The starting design was a 93-residue minibinder that lay against a monooxygenase from Alphaproteobacteria, mainly through its first helix. All structures and binding effects described here were computed, not measured in a laboratory.

Target sequence: MICEIVTFPAPAGANREAIVEDARHVVARWQGEKELVRKHFVWSDDRTTLKGIYFWTSRAAAEASHSEEWLQQAEKRIGTRPTIDYFDAFMIIDNAAGTVTEYPEDGADA

Starting binder: SNNLIIGIFLRLDIYYYYHSAKRLIKEAREGRDDEDRDRDKDREEAERLLRELKRLRKLAKESGVFPEEELKEIEKELKETEKELEEEIKKLK

The predicted pose of the binder on its target:
Amino acid sequence: MICEIVTFPAPAGANREAIVEDARHVVARWQGEKELVRKHFVWSDDRTTLKGIYFWTSRAAAEASHSEEWLQQAEKRIGTRPTIDYFDAFMIIDNAAGTVTEYPEDGADA
Amino acid sequence: SNNLIIGIFLRLDIYYYYHSAKRLIKEAREGRDDEDRDRDKDREEAERLLRELKRLRKLAKESGVFPEEELKEIEKELKETEKELEEEIKKLK
């Protein structure tokens, strides 16, 4: 399992309702990602930073969604190049489902 | 303007789909004679991207988050790309 965190500056002076409405516009896009297990839209406590926290079944799918081309366009359109950090999500505890899931390293079977 | 920052998620999605479609069109044009190519898979992906571009073009206008000049650019780029996808879909049948 791959954890990917995409970070970019939040709009100055935005209220929470506006940020939530913007996120609603893109729900269908992320629902269409077969290798995306989960995405969290998160906004920092000081309201300066937005993040997408993604859990993918493949690194290739993550990189296809957040390609160099995408980063260049994001920089042009929002004024800052987003940062992307990758993590090996080797275990997830889901207390709502009552499960503990362990994951092999991505590409370990190749 | 400050309005340019509003709609960050929508902007990023529009350019994701736009570049995905441009890449598919380029690959379809360059690989037309490749017999190993899965034409049904490529056609279905092109049809999906076409539906998403049309939906996003309508949403960009209806959302009200884009300055007029940016909206004109988005509509032009998406309409042109939709036409190219339609051409490639016909060729993949």

At the head of helix 1, binder Ile8, Phe9 and Leu10 made backbone hydrogen bonds to target Asp22. Ile8 rested against target Phe8 and Pro11, while Phe9 sat in a largely nonpolar pocket formed by target Phe8, Asp22, Ala23, Val26, Phe41 and Leu50. Binder Leu12 met target Trp70 and Ala74.

Farther along, binder Asp13 formed a salt bridge with target Arg29, which binder Tyr16 and Tyr17 also touched. Binder Tyr15 and His19 lay against target Gln73. From the other helices, binder Leu59 reached target His25, and binder Glu73 paired with target Arg77.

## Design 1: I5N

Against the starting design, I5N was predicted to leave binding about the same. Ile5, in the binder's opening loop, had rested on target Pro11, whereas asparagine only grazed target Pro11, Ala12 and Ala14. Binder Tyr16 gained contact with target Trp70 and binder His19 a hydrogen bond to target Gln73, perhaps compensating. The start remained the working design.

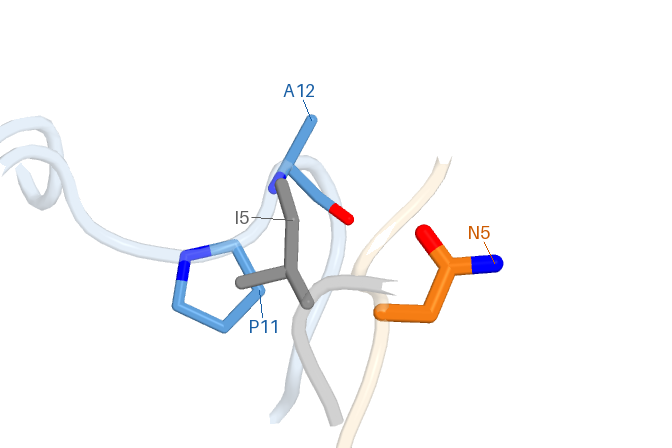
I5N near target Pro11 and Ala12, with the old binder laid onto the new pose, the old side chain gray, the new one orange and target residues blue. Each close-up shows one of several predicted models, with close polar atoms joined by dashes; only those that persist from model to model count as bonds in the text.

## Design 2: L4R and L12R

After L4R and L12R, the binder showed a loss in predicted affinity. Binder Leu4 had made no steady contact, while Leu12 had lain against target Trp70 and Ala74. A long, charged side chain probably suits that nonpolar patch poorly, but the variant could not be placed reliably and neither mutation was tested alone. Both were dropped.

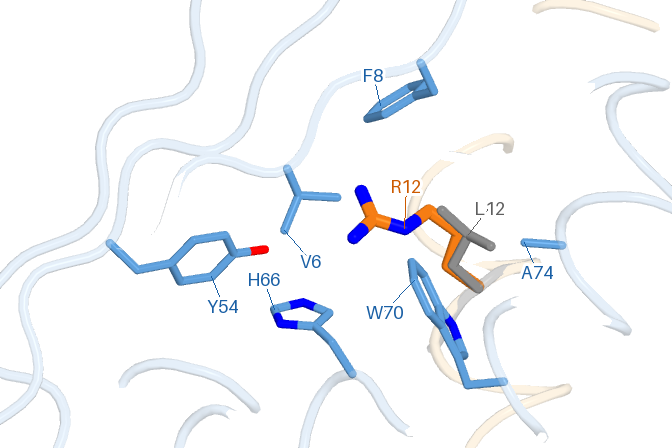
L12R among target residues including Phe8, Trp70 and Ala74.

## Design 3: H19V

H19V raised computed affinity by a large margin. In helix 1, binder His19 had touched target Gln73; valine kept that contact and added target Glu69. Binder Leu12 also gained contact with target Ile78. A compact nonpolar side chain may have let the helices settle together better than the bulkier, polar ring had. H19V entered the working design.

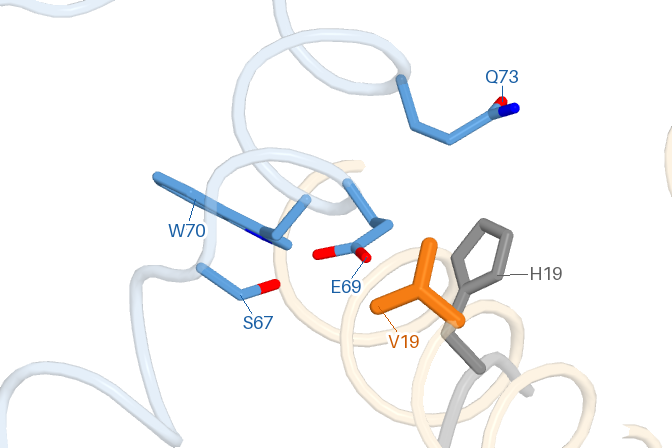
H19V beside target Ser67, Glu69, Trp70 and Gln73.

## Design 4: I25L

With I25L introduced, modelled affinity held steady. Binder position 25 lay farther along helix 1, where neither isoleucine nor its isomer leucine made lasting contact with the target. The mutation was not kept.

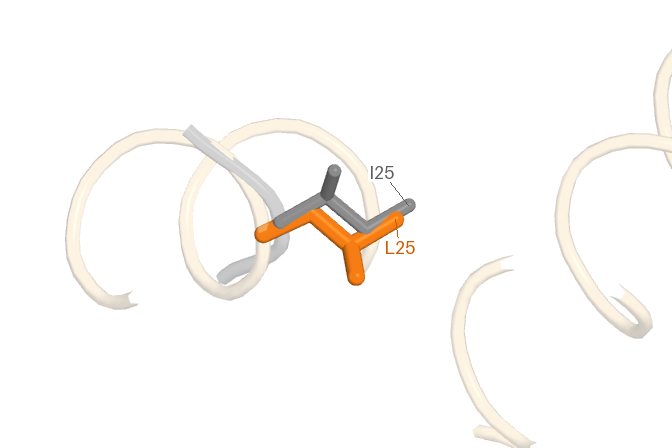
I25L, with no target residue close enough to draw.

## Design 5: F9N

Compared with the working design, F9N was predicted to give a poorer binder. Asparagine kept the backbone hydrogen bond to target Asp22, added further hydrogen bonding to it and still touched target Val26. However, it lost the ring's contacts with target Phe8, Ala23, Phe41 and Leu50. A polar bond at the rim apparently could not make up for vacating the hydrophobic pocket, and binder Phe9 stayed.

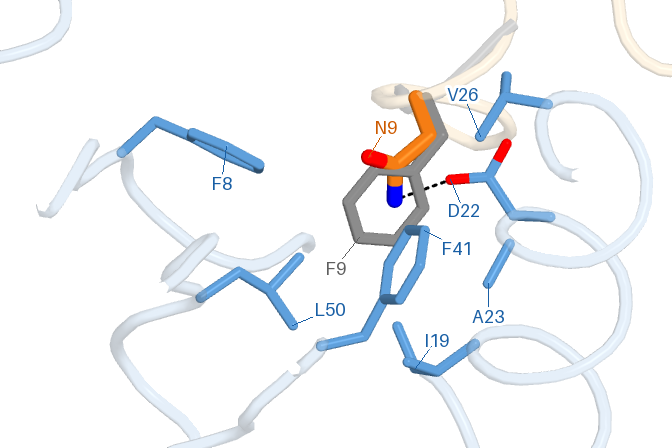
F9N with target Phe8, Ile19, Asp22, Ala23, Val26, Phe41 and Leu50.

## Design 6: Y16F

After Y16F, predicted affinity was on a par with the working design. In the middle of binder helix 1, phenylalanine lay against target Arg29 and Ser65 just as tyrosine had, suggesting that the hydroxyl added little. Tyrosine was retained.

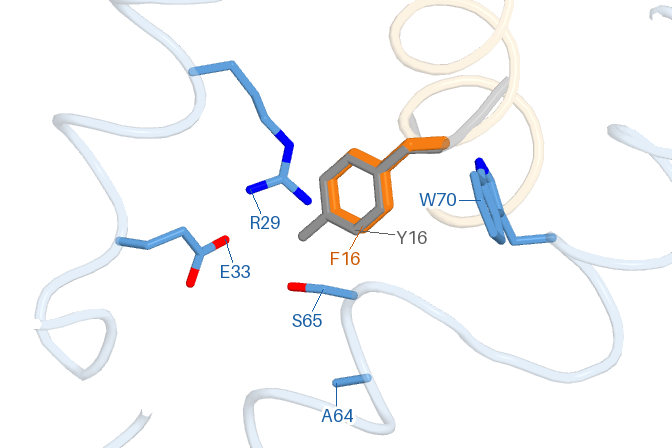
Y16F near target Arg29, Ser65 and Trp70.

## Design 7: I5A and I6G

Together, I5A and I6G raised predicted affinity. In the working design, binder Ile5 had only brushed target Pro11, and Ile6 had no steady partner. Ala5 now nestled against target Pro11 and Ala14, Gly6 lightly touched target Asp22, and binder Leu4 reached target Ile78. Smaller residues may have let the loop lie closer, though neither mutation could be credited alone. Both were carried forward with H19V.

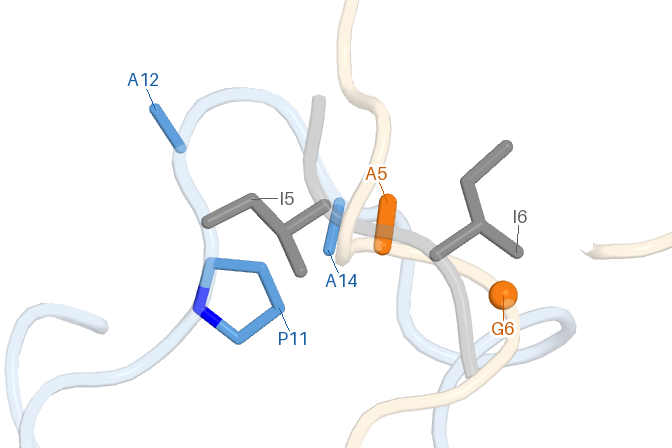
I5A and I6G near target Pro11, Ala12 and Ala14, with the old binder laid onto the new pose.

## Design 8: E30D

With E30D in place, computed affinity stayed about level. The mutation shortened an acidic side chain late in binder helix 1 while preserving its charge, and neither version engaged the target. It was set aside.

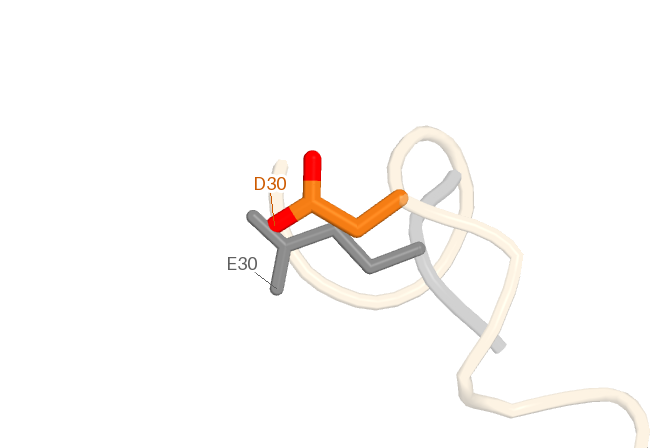
E30D, with no target residue within drawing range.

## Design 9: L4G

L4G was predicted to leave binding essentially unchanged. Removing this loop side chain cost the contact with target Ile78, while binder Arg11 came to lie against target Arg77. Either the changes balanced or the leucine had contributed little. The working design kept Leu4.

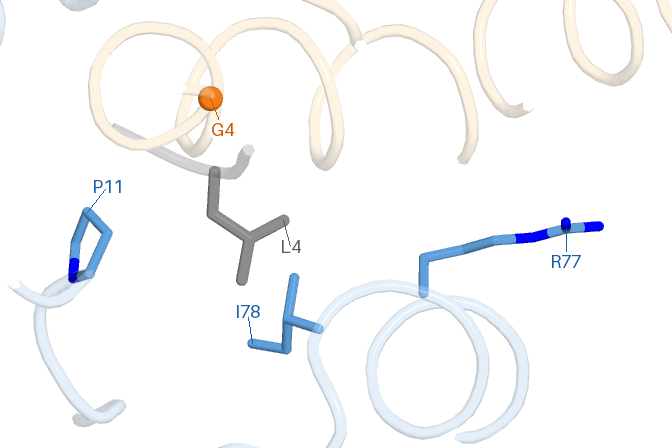
L4G near target Pro11, Arg77 and Ile78.

## Design 10: A5S

After A5S, the binder roughly matched the working design in modelled affinity. Binder Ala5 had fitted against target Pro11 and Ala14; the more polar serine only skimmed these and target Ala12. Binder Val19 also lost a contact it had by then with target Trp70. These losses were not reflected in the outcome, and alanine stayed.

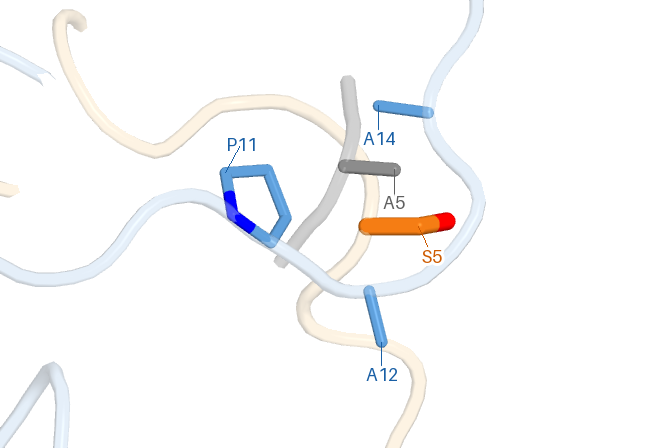
A5S beside target Pro11, Ala12 and Ala14.

## Design 11: L12V

L12V lowered predicted affinity sharply. Binder Leu12 had spanned target Phe8, Trp70, Ala74 and Ile78. Valine still met Phe8 and Trp70 and kept the backbone hydrogen bond to the latter, but fell short of Ala74 and Ile78. Binder Ala5 also came away from target Pro11 and Ala14, and binder Phe9 from target Phe8.

Valine is shorter than leucine and branches next to the backbone, so it probably underfilled the patch and unsettled its neighbors. The mutation was rejected.

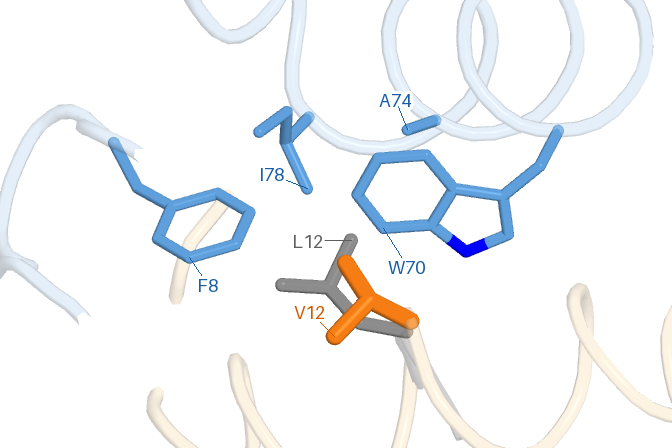
L12V against target Phe8, Trp70, Ala74 and Ile78.

## Design 12: L4S

With L4S introduced, expected affinity barely moved. As with glycine, the binder's loop gave up target Ile78 and binder Arg11 met target Arg77. The repeat suggested that position 4 did not need a large hydrophobic side chain. The working design was unchanged.

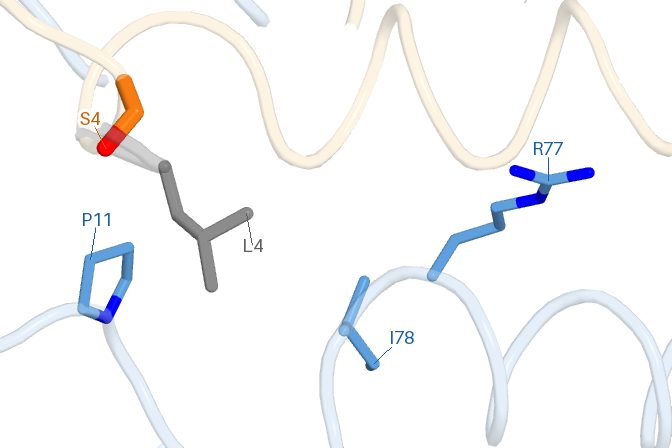
L4S near target Pro11, Arg77 and Ile78.

## Design 13: L10R and D13W

Against the working design, L10R with D13W was predicted to make a far poorer binder. In helix 1, Arg10 kept leucine's contacts and added a salt bridge to target Asp22 and a hydrogen bond to target His25. Trp13 still touched target Val26 and Arg29, but lacked aspartate's salt bridge to Arg29.

Contacts also shifted elsewhere. Binder Arg11 and Glu70 picked up target Arg77, and binder Tyr15 reached target Ala74, while binder Leu4, Ala5 and Leu12 lost target Ile78, Pro11 and Ala74, respectively. The missing charge pair and added bulk may have outweighed the new bonds, but the mutations' effects could not be separated. Neither was kept.

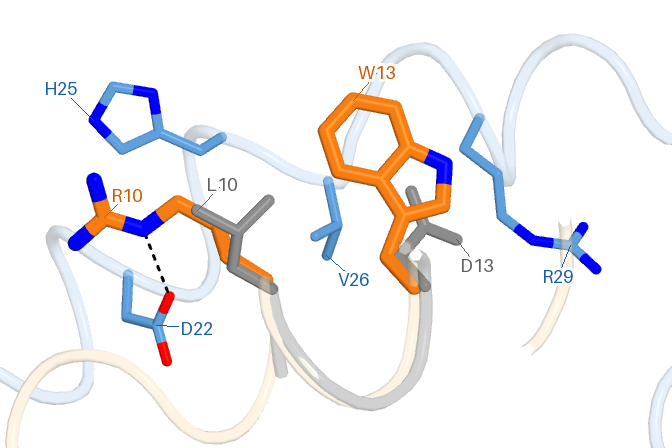
L10R and D13W with target Asp22, His25, Val26 and Arg29.

## Design 14: Y15A

After Y15A, the binder showed a gain in computed affinity. Tyr15, in helix 1, had lain against target Gln73 and Arg77 and hydrogen-bonded to the latter; alanine touched only Gln73. Binder Val19 lost target Trp70, and binder Glu73 its salt bridge to target Arg77, but binder Arg11 settled against target Arg77 and Ile78. Removing the ring may have relieved crowding along this target helix. Y15A joined the working design.

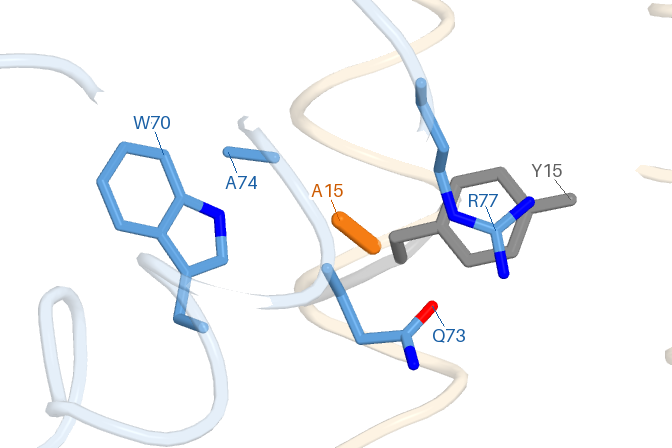
Y15A facing target Trp70, Gln73, Ala74 and Arg77.

## Design 15: K41R

K41R kept predicted affinity about where it was. It exchanged one positive side chain for another in binder helix 2, with no stable target contact before or after, and was not carried forward.

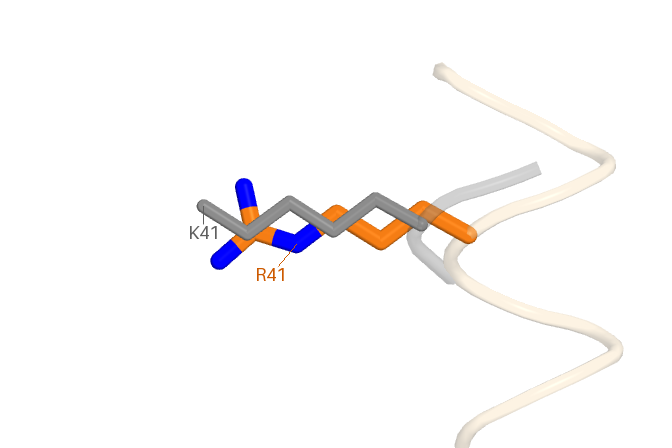
K41R, with no target residue near enough to show.

## Design 16: A15D

With A15D introduced, modelled affinity fell. Aspartate touched target Gln73 as alanine had, and binder Val19 regained target Trp70. However, binder Arg11 lost target Ile78, and its positive charge sat close to that of target Arg77. This repulsion may have contributed, as may aspartate's low helix propensity and the cost of shielding its charge from water. Binder Ala15 stayed.

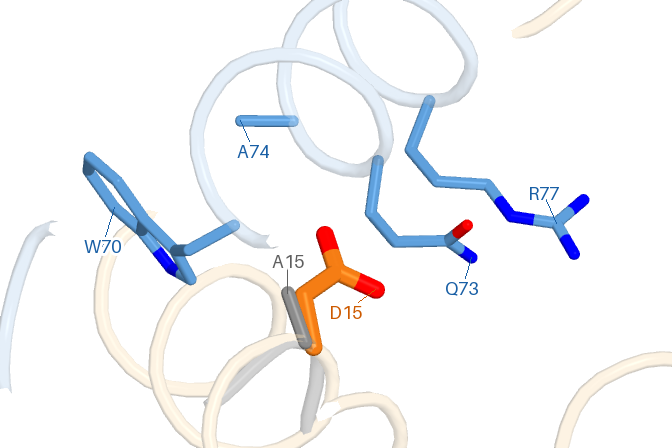
A15D facing target Trp70, Gln73, Ala74 and Arg77.

## Design 17: L4P and S63V

L4P with S63V was predicted to leave the binder about as good as before. Binder Leu4 no longer had a steady contact in the working design, and proline merely grazed target Pro11. In binder helix 2, Val63 reached target His25, which serine had not. The added contact brought no clear net benefit, and neither mutation was kept.

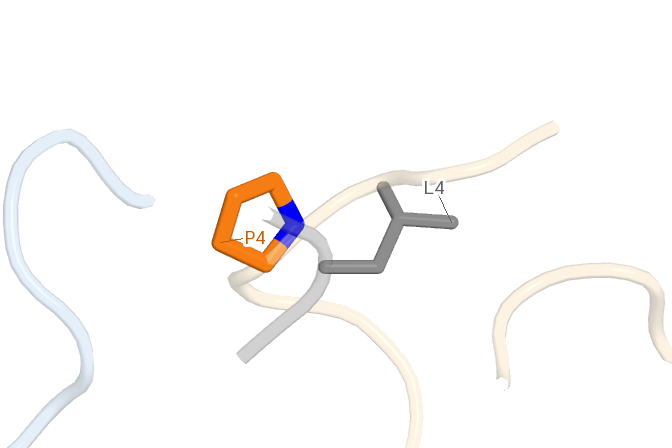
L4P, with no target residue close enough to draw.

## The final design

The best design overall was design 14, carrying I5A, I6G, Y15A and H19V. It was predicted to bind far better than the start, and its interface was modelled with confidence.

Final binder: SNNLAGGIFLRLDIAYYYVSAKRLIKEAREGRDDEDRDRDKDREEAERLLRELKRLRKLAKESGVFPEEELKEIEKELKETEKELEEEIKKLK

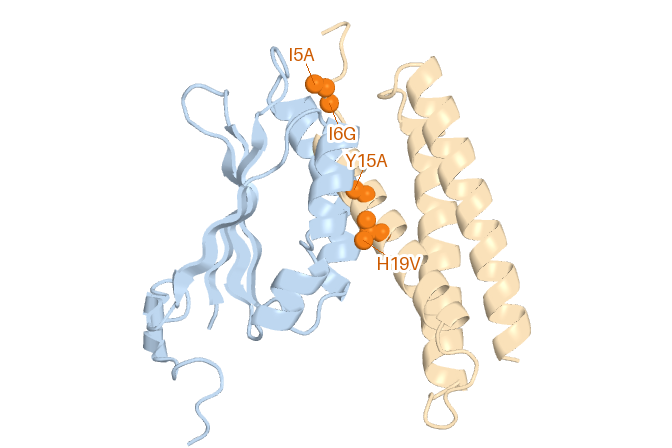
The final complex, with the target pale blue, the binder pale orange and side chains that differ from the start as orange spheres.

## What this target wants

The predictions favored a helix with a hydrophobic center: an aromatic ring at binder position 9 reaching target Phe41 and Leu50, and leucine at position 12 spanning target Phe8, Trp70, Ala74 and Ile78. Binder Ile8 extended this surface, though it was never varied.

Polar contacts framed that center. In the final model, binder residues 7 to 10 made backbone hydrogen bonds to target Asp22, and binder Asp13 paired with target Arg29 beside a ring at position 16, where tyrosine and phenylalanine had served alike. Binder Arg23 paired with target Glu69, and binder Glu73 and Glu77 with the basic patch at target Lys76 and Arg77, although none of these charge pairs was tested in isolation.

Along the target helix bearing Gln73, the predictions favored small nonpolar side chains, with alanine at binder position 15 and valine at 19. They also favored alanine and glycine together at loop positions 5 and 6, while the changes tried at 4, 25, 30 and 41 offered no benefit. They argued against a small polar residue at 9, a shorter side chain at 12, tyrosine or aspartate at 15, and the combinations L4R with L12R and L10R with D13W.